Reading the interface of a helical minibinder

A lone tryptophan sits in a loop at the edge of an otherwise mostly helical site on our target, a nuclear pore complex-like protein from Asinivirinae. Facing it is an 84-residue minibinder that makes contact mainly through its first and third helices. Every structure and every change in binding described here is predicted, not measured.

Target sequence: MFPVNQVILGGGDPLLSTTSVGSNIEEQIQFLEKQKQLLENAKQQRMQQMTQPQVQQPPQKLIWDDIDSEIEPMTDEQKNMLFQDEDYVDTYNKLQGLVQAEILNLVKGRIEGTQEGKDLLTHQLKIVKKLKGKIIDTTNKEMEMFRRFREFSKSNPNVTYEEFIKANM

Starting binder: MSRSDRVLGLELTNVVLLNILKLIKAKSAEEVREIGRKLMEAADRYIEKLEKSGNKEAVEIGRELKQVGRNVVEYVLRVQEAKE

Co-folded model of the target and the binder:
């Protein structure tokens, strides 16, 4: 006997499939925003502890300590859909910026950070920013072309995106 | 560069950054070596996928990101070994 109710949810409707992916996207954005808030809160607590003569609070586990376990499991298709979403990409980039700032902060405090170590990590992070910039510049061109297509299609509803791209090469 | 190549590149960027954070927090040279080994293996998997696409620019970006990871591993390892 096979379970009867496992098969037909949403009926294969493309909009419902998009809604399912959209819900996953929203969950990932909310997750990244929560991580961003937790990181910001930890920074404020750390700064407050440095400036206030109070009893030290117990260390709190920062959620980024488990971040690689929390970015699972997505298929390549789900990842491609998430990275088309501007809000997800923006949140993803903001989180990476916070991670870079924390890297530099921890160099000063934990690995007996010298100016040499800070300079090395700063240089490596500049290389990462440069490389990411090459990737993002291509994405921005695609987003701009898609925005132009949406405007064009208001007056030309029968032209597909593929046809629009060919005509604008 | 295809959309798939860009997604792979952005994911590898994230993997490198998060593992740099782990490296800075590591408490022993043994832990640094383990993080470094796993990072290099993960980077190699991303680069292999990029190589299948045939885009030379994407592959070069992946290799440069891997080298960033390697440079940080080597630095943090030297710092940890000097403490021990």
């Amino acid at each position: 006997m096979f379970p009867v109710n496992q098969v037909i949810l949403g009926g294969g409707d493309p909009l419902l499939s998009t809604t399912s992916v959209g819900s996953n996207i929203e969950e990932q954005i909310q997750f990244l925003e929560k991580q961003k808030q937790l990181l910001e809160n930890a920074k404020q607590q750390r700064m407050q502890q440095m400036t206030q003569p109070q009893v030290q609070q117990p260390p709190q586990k920062l959620i980024w300590d488990d971040i690689d376990s929390e970015i699972e499991p997505m298929t390549d298709e789900q990842k491609n859909m998430l990275f088309q979403d501007e809000d997800y990409v923006d949140t993803y980039n903001k989180l990476q910026g916070l991670v870079q700032a924390e890297i530099l902060n921890l160099v000063k405090g934990r690995i007996e950070g010298t100016q040499e170590g800070k300079d090395l990590l700063t240089h490596q992070l500049k290389i990462v920013k440069k490389l990411k910039g090459k990737i993002i510049d291509t994405t921005n061109k695609e987003m701009e072309m898609f925005r132009r297509f949406r405007e064009f299609s208001k007056s030309n509803p029968n032209v597909t995106y593929e046809e629009f791209i060919k005509a604008n090469m | 560069m295809s959309r798939s190549d860009r997604v792979l590149g952005l994911e590898l960027t994230n993997v490198v950054l998060l593992n740099i954070l782990k490296l800075i927090k590591a408490k022993s040279a043994e832990e640094v070596r383990e993080i470094g080994r796993k990072l290099m293996e993960a980077a190699d998997r991303y680069i292999e996928k990029l190589e299948k696409s045939g885009n030379k620019e994407a592959v070069e970006i992946g290799r440069e990101l891997k080298q960033v990871g390697r440079n940080v591993v080597e630095y943090v390892l030297r710092v940890q070994e000097a403490k021990e």

Each design makes replacements in the binder and is compared with the parent, the best design so far.

Problem: Binder R3 rests on target Q84, and L10 on target F83, K132 and I135. Would R3→K + L10→K tighten or loosen the grip?

Solution: Loosen it greatly, by prediction. No reliable complex emerges. Placing a charge against F83 and I135 is plausibly costly, though either replacement could contribute.

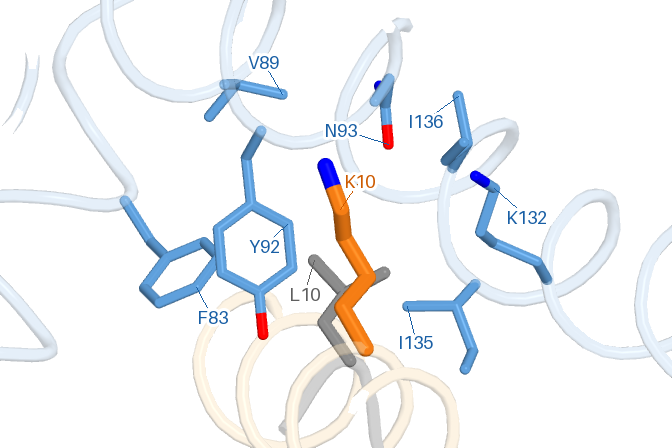
L10→K on the parent's pose near target F83, K132 and I135, with the old side chain gray, the new one orange and target residues blue. Only one of the repeated predictions is pictured each time, with dashes for its possible hydrogen bonds; the text follows the consensus of the predictions, so the two can differ.

Problem: Besides L10 in its largely hydrophobic patch, the binder has Y75 lying against target G117 and L120. Good or bad for binding: L10→A + Y75→I?

Solution: Bad, the model says. The binder shifts: A10 makes a backbone hydrogen bond to target Q100, I75 meets target L120 and L121, and binder R6 and I24 lose contacts. Smaller side chains may leave the original fit underfilled.

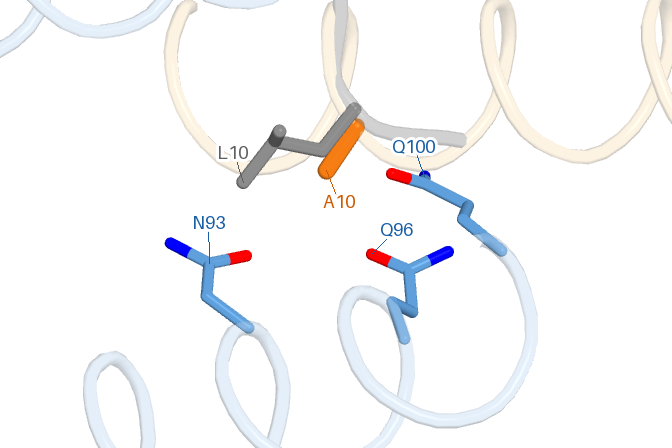
L10→A near target N93, Q96 and Q100, with the parent laid onto the new pose.

Problem: Binder K22 forms a salt bridge with target D68, while L10 touches target F83 and I135. Is L10→R + K22→G likely to hurt the interaction?

Solution: Yes, it likely hurts badly, and the binder's placement becomes uncertain. Arginine brings charge to a greasy patch, while glycine removes the bridging side chain and tends to destabilize helices. Either could be responsible.

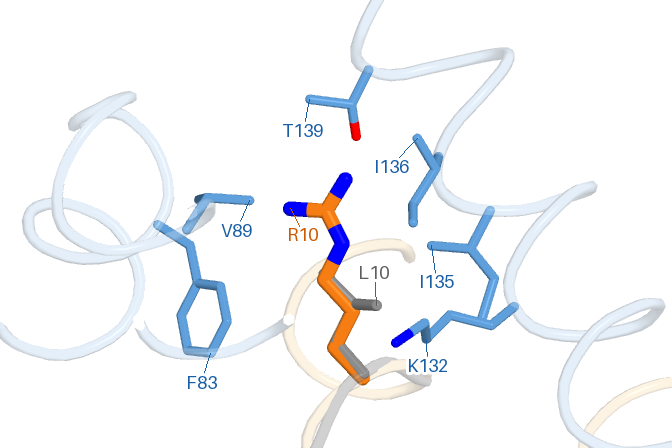
L10→R on the parent's pose, beside target F83, K132 and I135.

Problem: Binder L17 nestles among target Q96, Q100 and V128. Does L17→I strengthen the hold?

Solution: No, predicted binding gets much weaker, with no dependable arrangement of the chains. Isoleucine is just as large and hydrophobic but branches nearer the backbone, so this spot appears to demand leucine's shape.

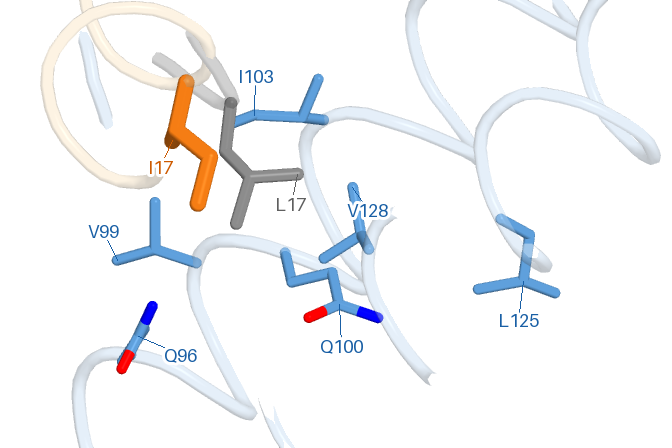
L17→I among target Q96, Q100 and V128.

Problem: Binder V7 leans on target K79 and F83. Does V7→I weaken or strengthen binding?

Solution: Neither; the prediction is steady. I7 touches the same residues, suggesting room for an extra carbon but little reward. The parent keeps V7.

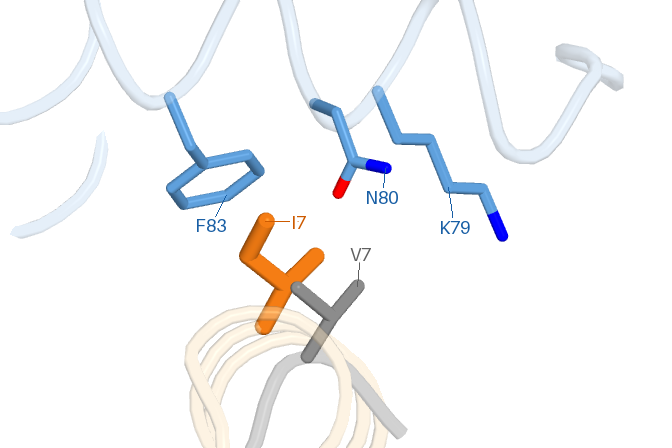
V7→I beside target K79, N80 and F83.

Problem: Binder E64, in the third helix, lies against target L131. What happens to binding with E64→Q?

Solution: It probably improves, and this design becomes the parent. Q64 still touches L131, so the contacts do not explain the gain. Perhaps a neutral amide sits more comfortably than a charge beside leucine.

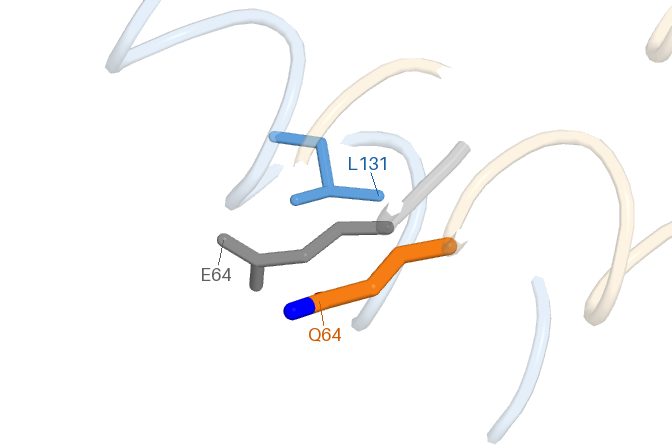
E64→Q next to target L131.

Problem: Binder R3 touches target Q84 and now pairs with target E142; binder V68 sits on target I127 and V128. Would R3→Y + V68→H tighten or loosen the grip?

Solution: The computed grip loosens sharply, leaving no trustworthy pose. Tyrosine cannot keep the salt bridge, and histidine pushes a polar ring toward hydrophobic side chains. Their shares cannot be separated.

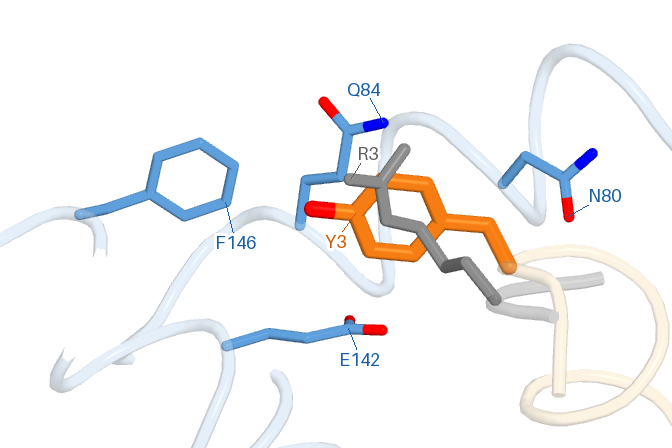
R3→Y near target N80, Q84 and E142.

Problem: Binder T13 only grazes target Q96, V128, K132 and I135, and V15 has no lasting partner. Good or bad for binding: T13→I + V15→I?

Solution: Neither, as modelled. I13 settles against target V128 and K132, I15 finds no steady contact, and binder K49 loses its salt bridge to target D76. More packing need not bring a net gain, and the parent stands.

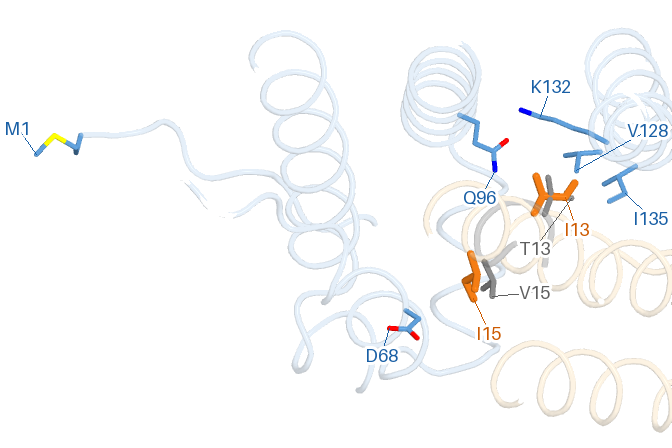
T13→I + V15→I, with target D68, Q96, V128 and K132.

Problem: Binder G9 brushes target I135. Binder K25 lies on the target's tryptophan, W64, and on L106, close to the like charge of target R46. Is G9→A + K25→Q likely to hurt?

Solution: No, the interaction probably stays the same, and neither replacement is kept. A9 reaches I135, while Q25 retains L106 and sheds both the repulsion and the W64 contact. Small gains and losses may cancel.

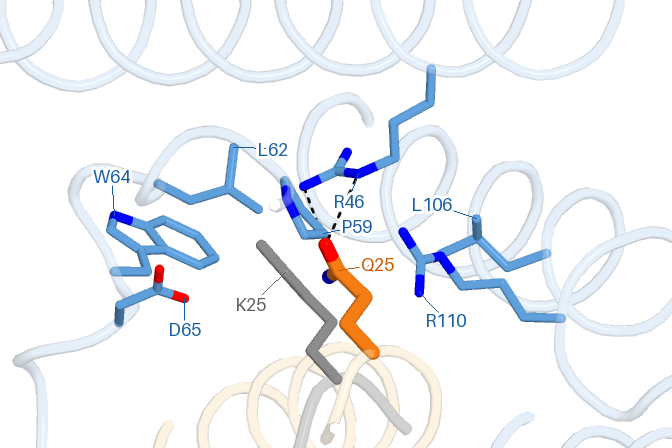
K25→Q near target R46, W64 and L106.

Problem: Binder A42 and Y46, in the second helix, make no steady contact with the target. Does A42→S + Y46→K strengthen the hold?

Solution: Yes, it strengthens predicted binding, and both pass into the parent. S42 hydrogen-bonds to target D68, and K46 forms salt bridges with target D68 and E72. Binder R45 also pairs with E72, and binder K25 with target E102, although contacts with target W64 and D76 are lost. The pair seems to bring the second helix into play against an acidic patch.

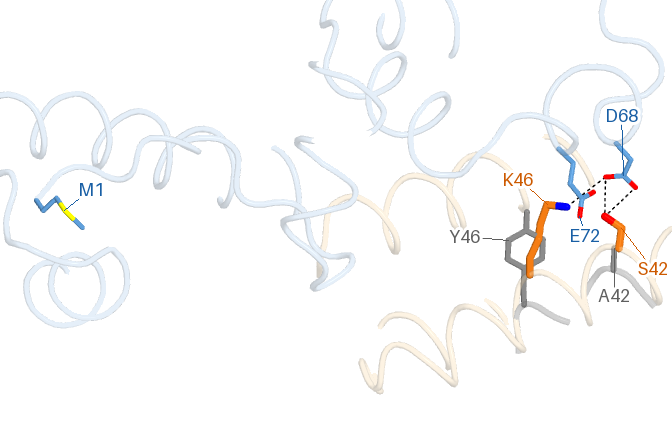
A42→S + Y46→K facing target D68 and E72.

Problem: Binder L10 still packs against target F83, K132 and I135, with backbone hydrogen bonds to target Y92 and Q96. Binder K22 bonds to the backbone of target D65. Does L10→P + K22→L weaken or strengthen binding?

Solution: It is expected to weaken it severely; the model cannot place the binder with confidence. Proline lacks a backbone amide hydrogen and may kink the helix, while leucine cannot make lysine's side-chain hydrogen bond.

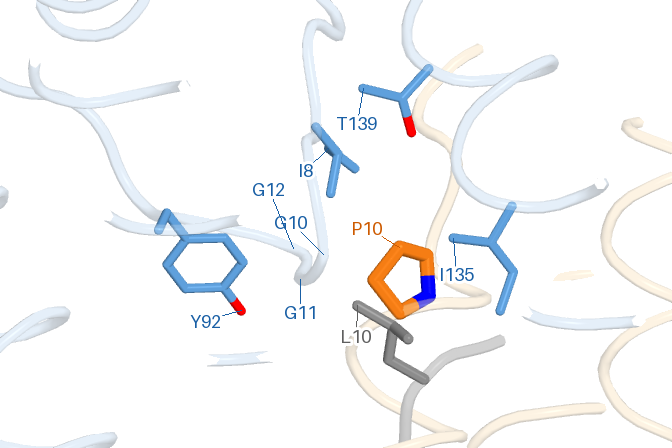
L10→P with target Y92, I135 and T139.

Problem: Binder R3 lies against target Q84, and I20 against target I103. What happens to binding with R3→H + I20→M?

Solution: It probably improves, giving a new parent with both replacements. H3 hydrogen-bonds to the backbone of target N80 and packs against target N80, F83 and Q84. M20 keeps I103 and extends to target L125. A compact ring and a flexible hydrophobic chain may each fit better, but neither is tested alone.

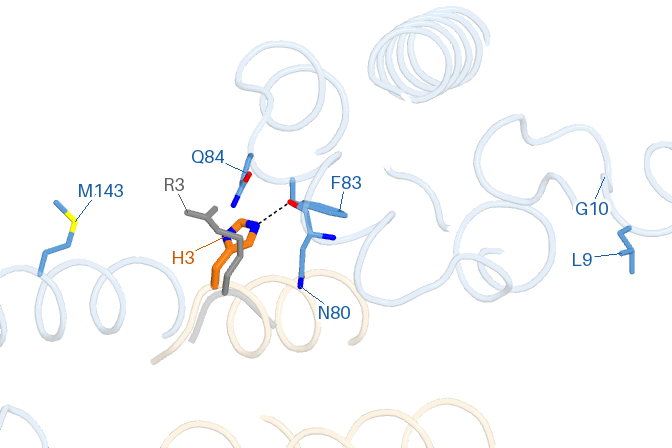
R3→H beside target N80, F83 and Q84.

Problem: Binder H3 now engages target N80, F83 and Q84, and L17 remains among target Q96, Q100 and V128. Would H3→R + L17→N tighten or loosen the grip?

Solution: Loosen it drastically, in the calculation, with no convincing complex. Earlier parents accommodate arginine at position 3, so suspicion falls on the asparagine, though this pair cannot prove it.

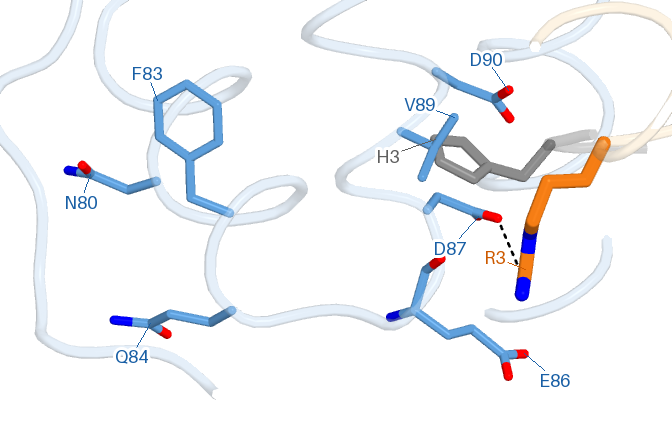
H3→R near target N80, F83 and Q84.

Problem: Now leave H3 in place and change only the binder leucine touching target Q96, Q100 and V128. Good or bad for binding: L17→N?

Solution: Very bad, by prediction, and again the pose is unresolved. Asparagine alone is enough to account for the previous result. Despite the neighboring glutamines, this position probably needs nonpolar packing against their carbon chains and V128.

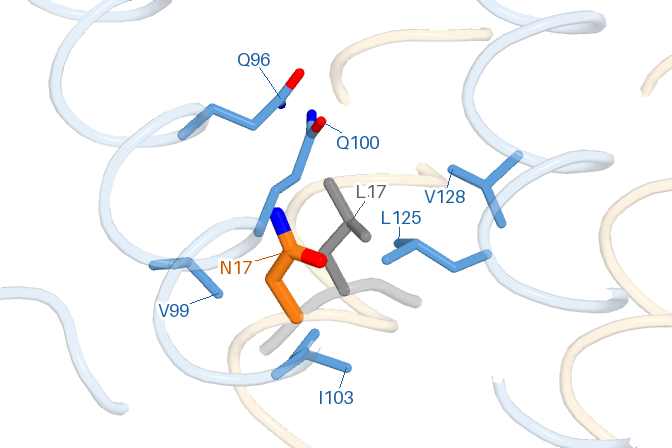
L17→N on the parent's pose, among target Q96, Q100 and V128.

Problem: Binder T13 now touches target K132, and L18 rests on target V99. Is T13→V + L18→V likely to hurt?

Solution: No, binding probably holds, and the parent stays. V13 keeps K132, while the shorter V18 only skims target W64, D65 and V99. Position 18 appears far more forgiving than its neighbor at 17.

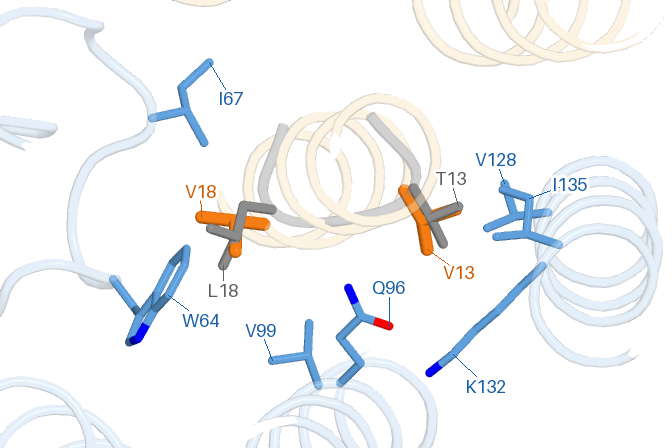
T13→V + L18→V, with target W64, V99 and K132.

Problem: Binder L17 and V68 both touch target V128, with V68 also meeting target Q124 and I127. Does L17→D + V68→A strengthen the hold?

Solution: No, modelled binding gets far weaker, and no credible pose is found. Aspartate puts a charge where even isoleucine is not tolerated, and alanine probably strips away packing from the other side.

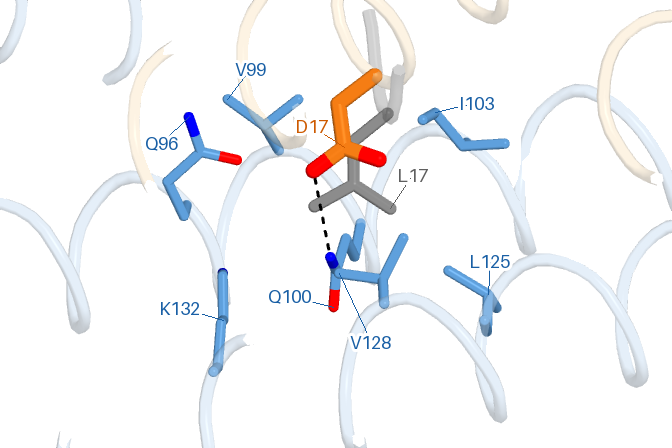
L17→D among target Q96, Q100 and V128.

Problem: Binder S4 hydrogen-bonds to target N80. Does S4→Q weaken or strengthen binding?

Solution: Neither; computed binding is about level, so S4 stays. Q4 scarcely reaches N80, and a few contacts rearrange elsewhere. That hydrogen bond seems dispensable.

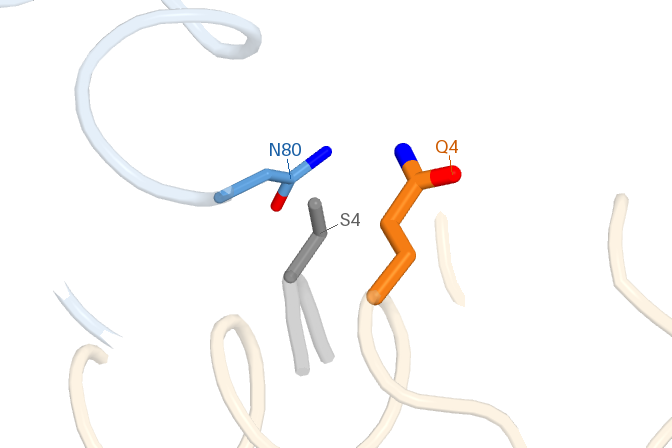
S4→Q next to target N80.

The best design overall carries R3→H + I20→M + A42→S + Y46→K + E64→Q. It is predicted to bind far better than the starting binder, with a confidently modelled interface.

Final binder: MSHSDRVLGLELTNVVLLNMLKLIKAKSAEEVREIGRKLMESADRKIEKLEKSGNKEAVEIGRQLKQVGRNVVEYVLRVQEAKE

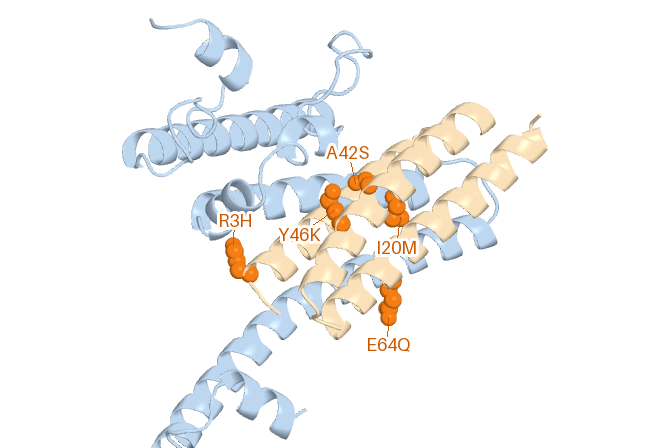
The final complex, with the target pale blue, the binder pale orange and the side chains that differ from the start as orange spheres.

What does this target want? The predictions favor a well-fitted hydrophobic core along the binder's first and third helices. The clearest requirement is leucine at 17, against target Q96, Q100 and V128. Leucine at 10, against target F83 and I135, and valine at 68, against target I127 and V128, also look worth keeping, although both are only changed alongside other positions.

Around that core, the predictions favor neutral glutamine at binder position 64 beside target L131. They favor histidine at 3, by target N80 and F83, together with methionine at 20, reaching target I103 and L125. They also favor serine at 42 together with lysine at 46, on a second helix whose positive side chains face target D68, E72 and D76.

Binder positions 4, 7, 9, 13, 15, 18 and 25 accept the modest replacements tried, with little predicted change. Avoid a branch near the backbone or a polar group at 17, and be wary of charge, proline or a small side chain at 10, and of histidine or alanine at 68.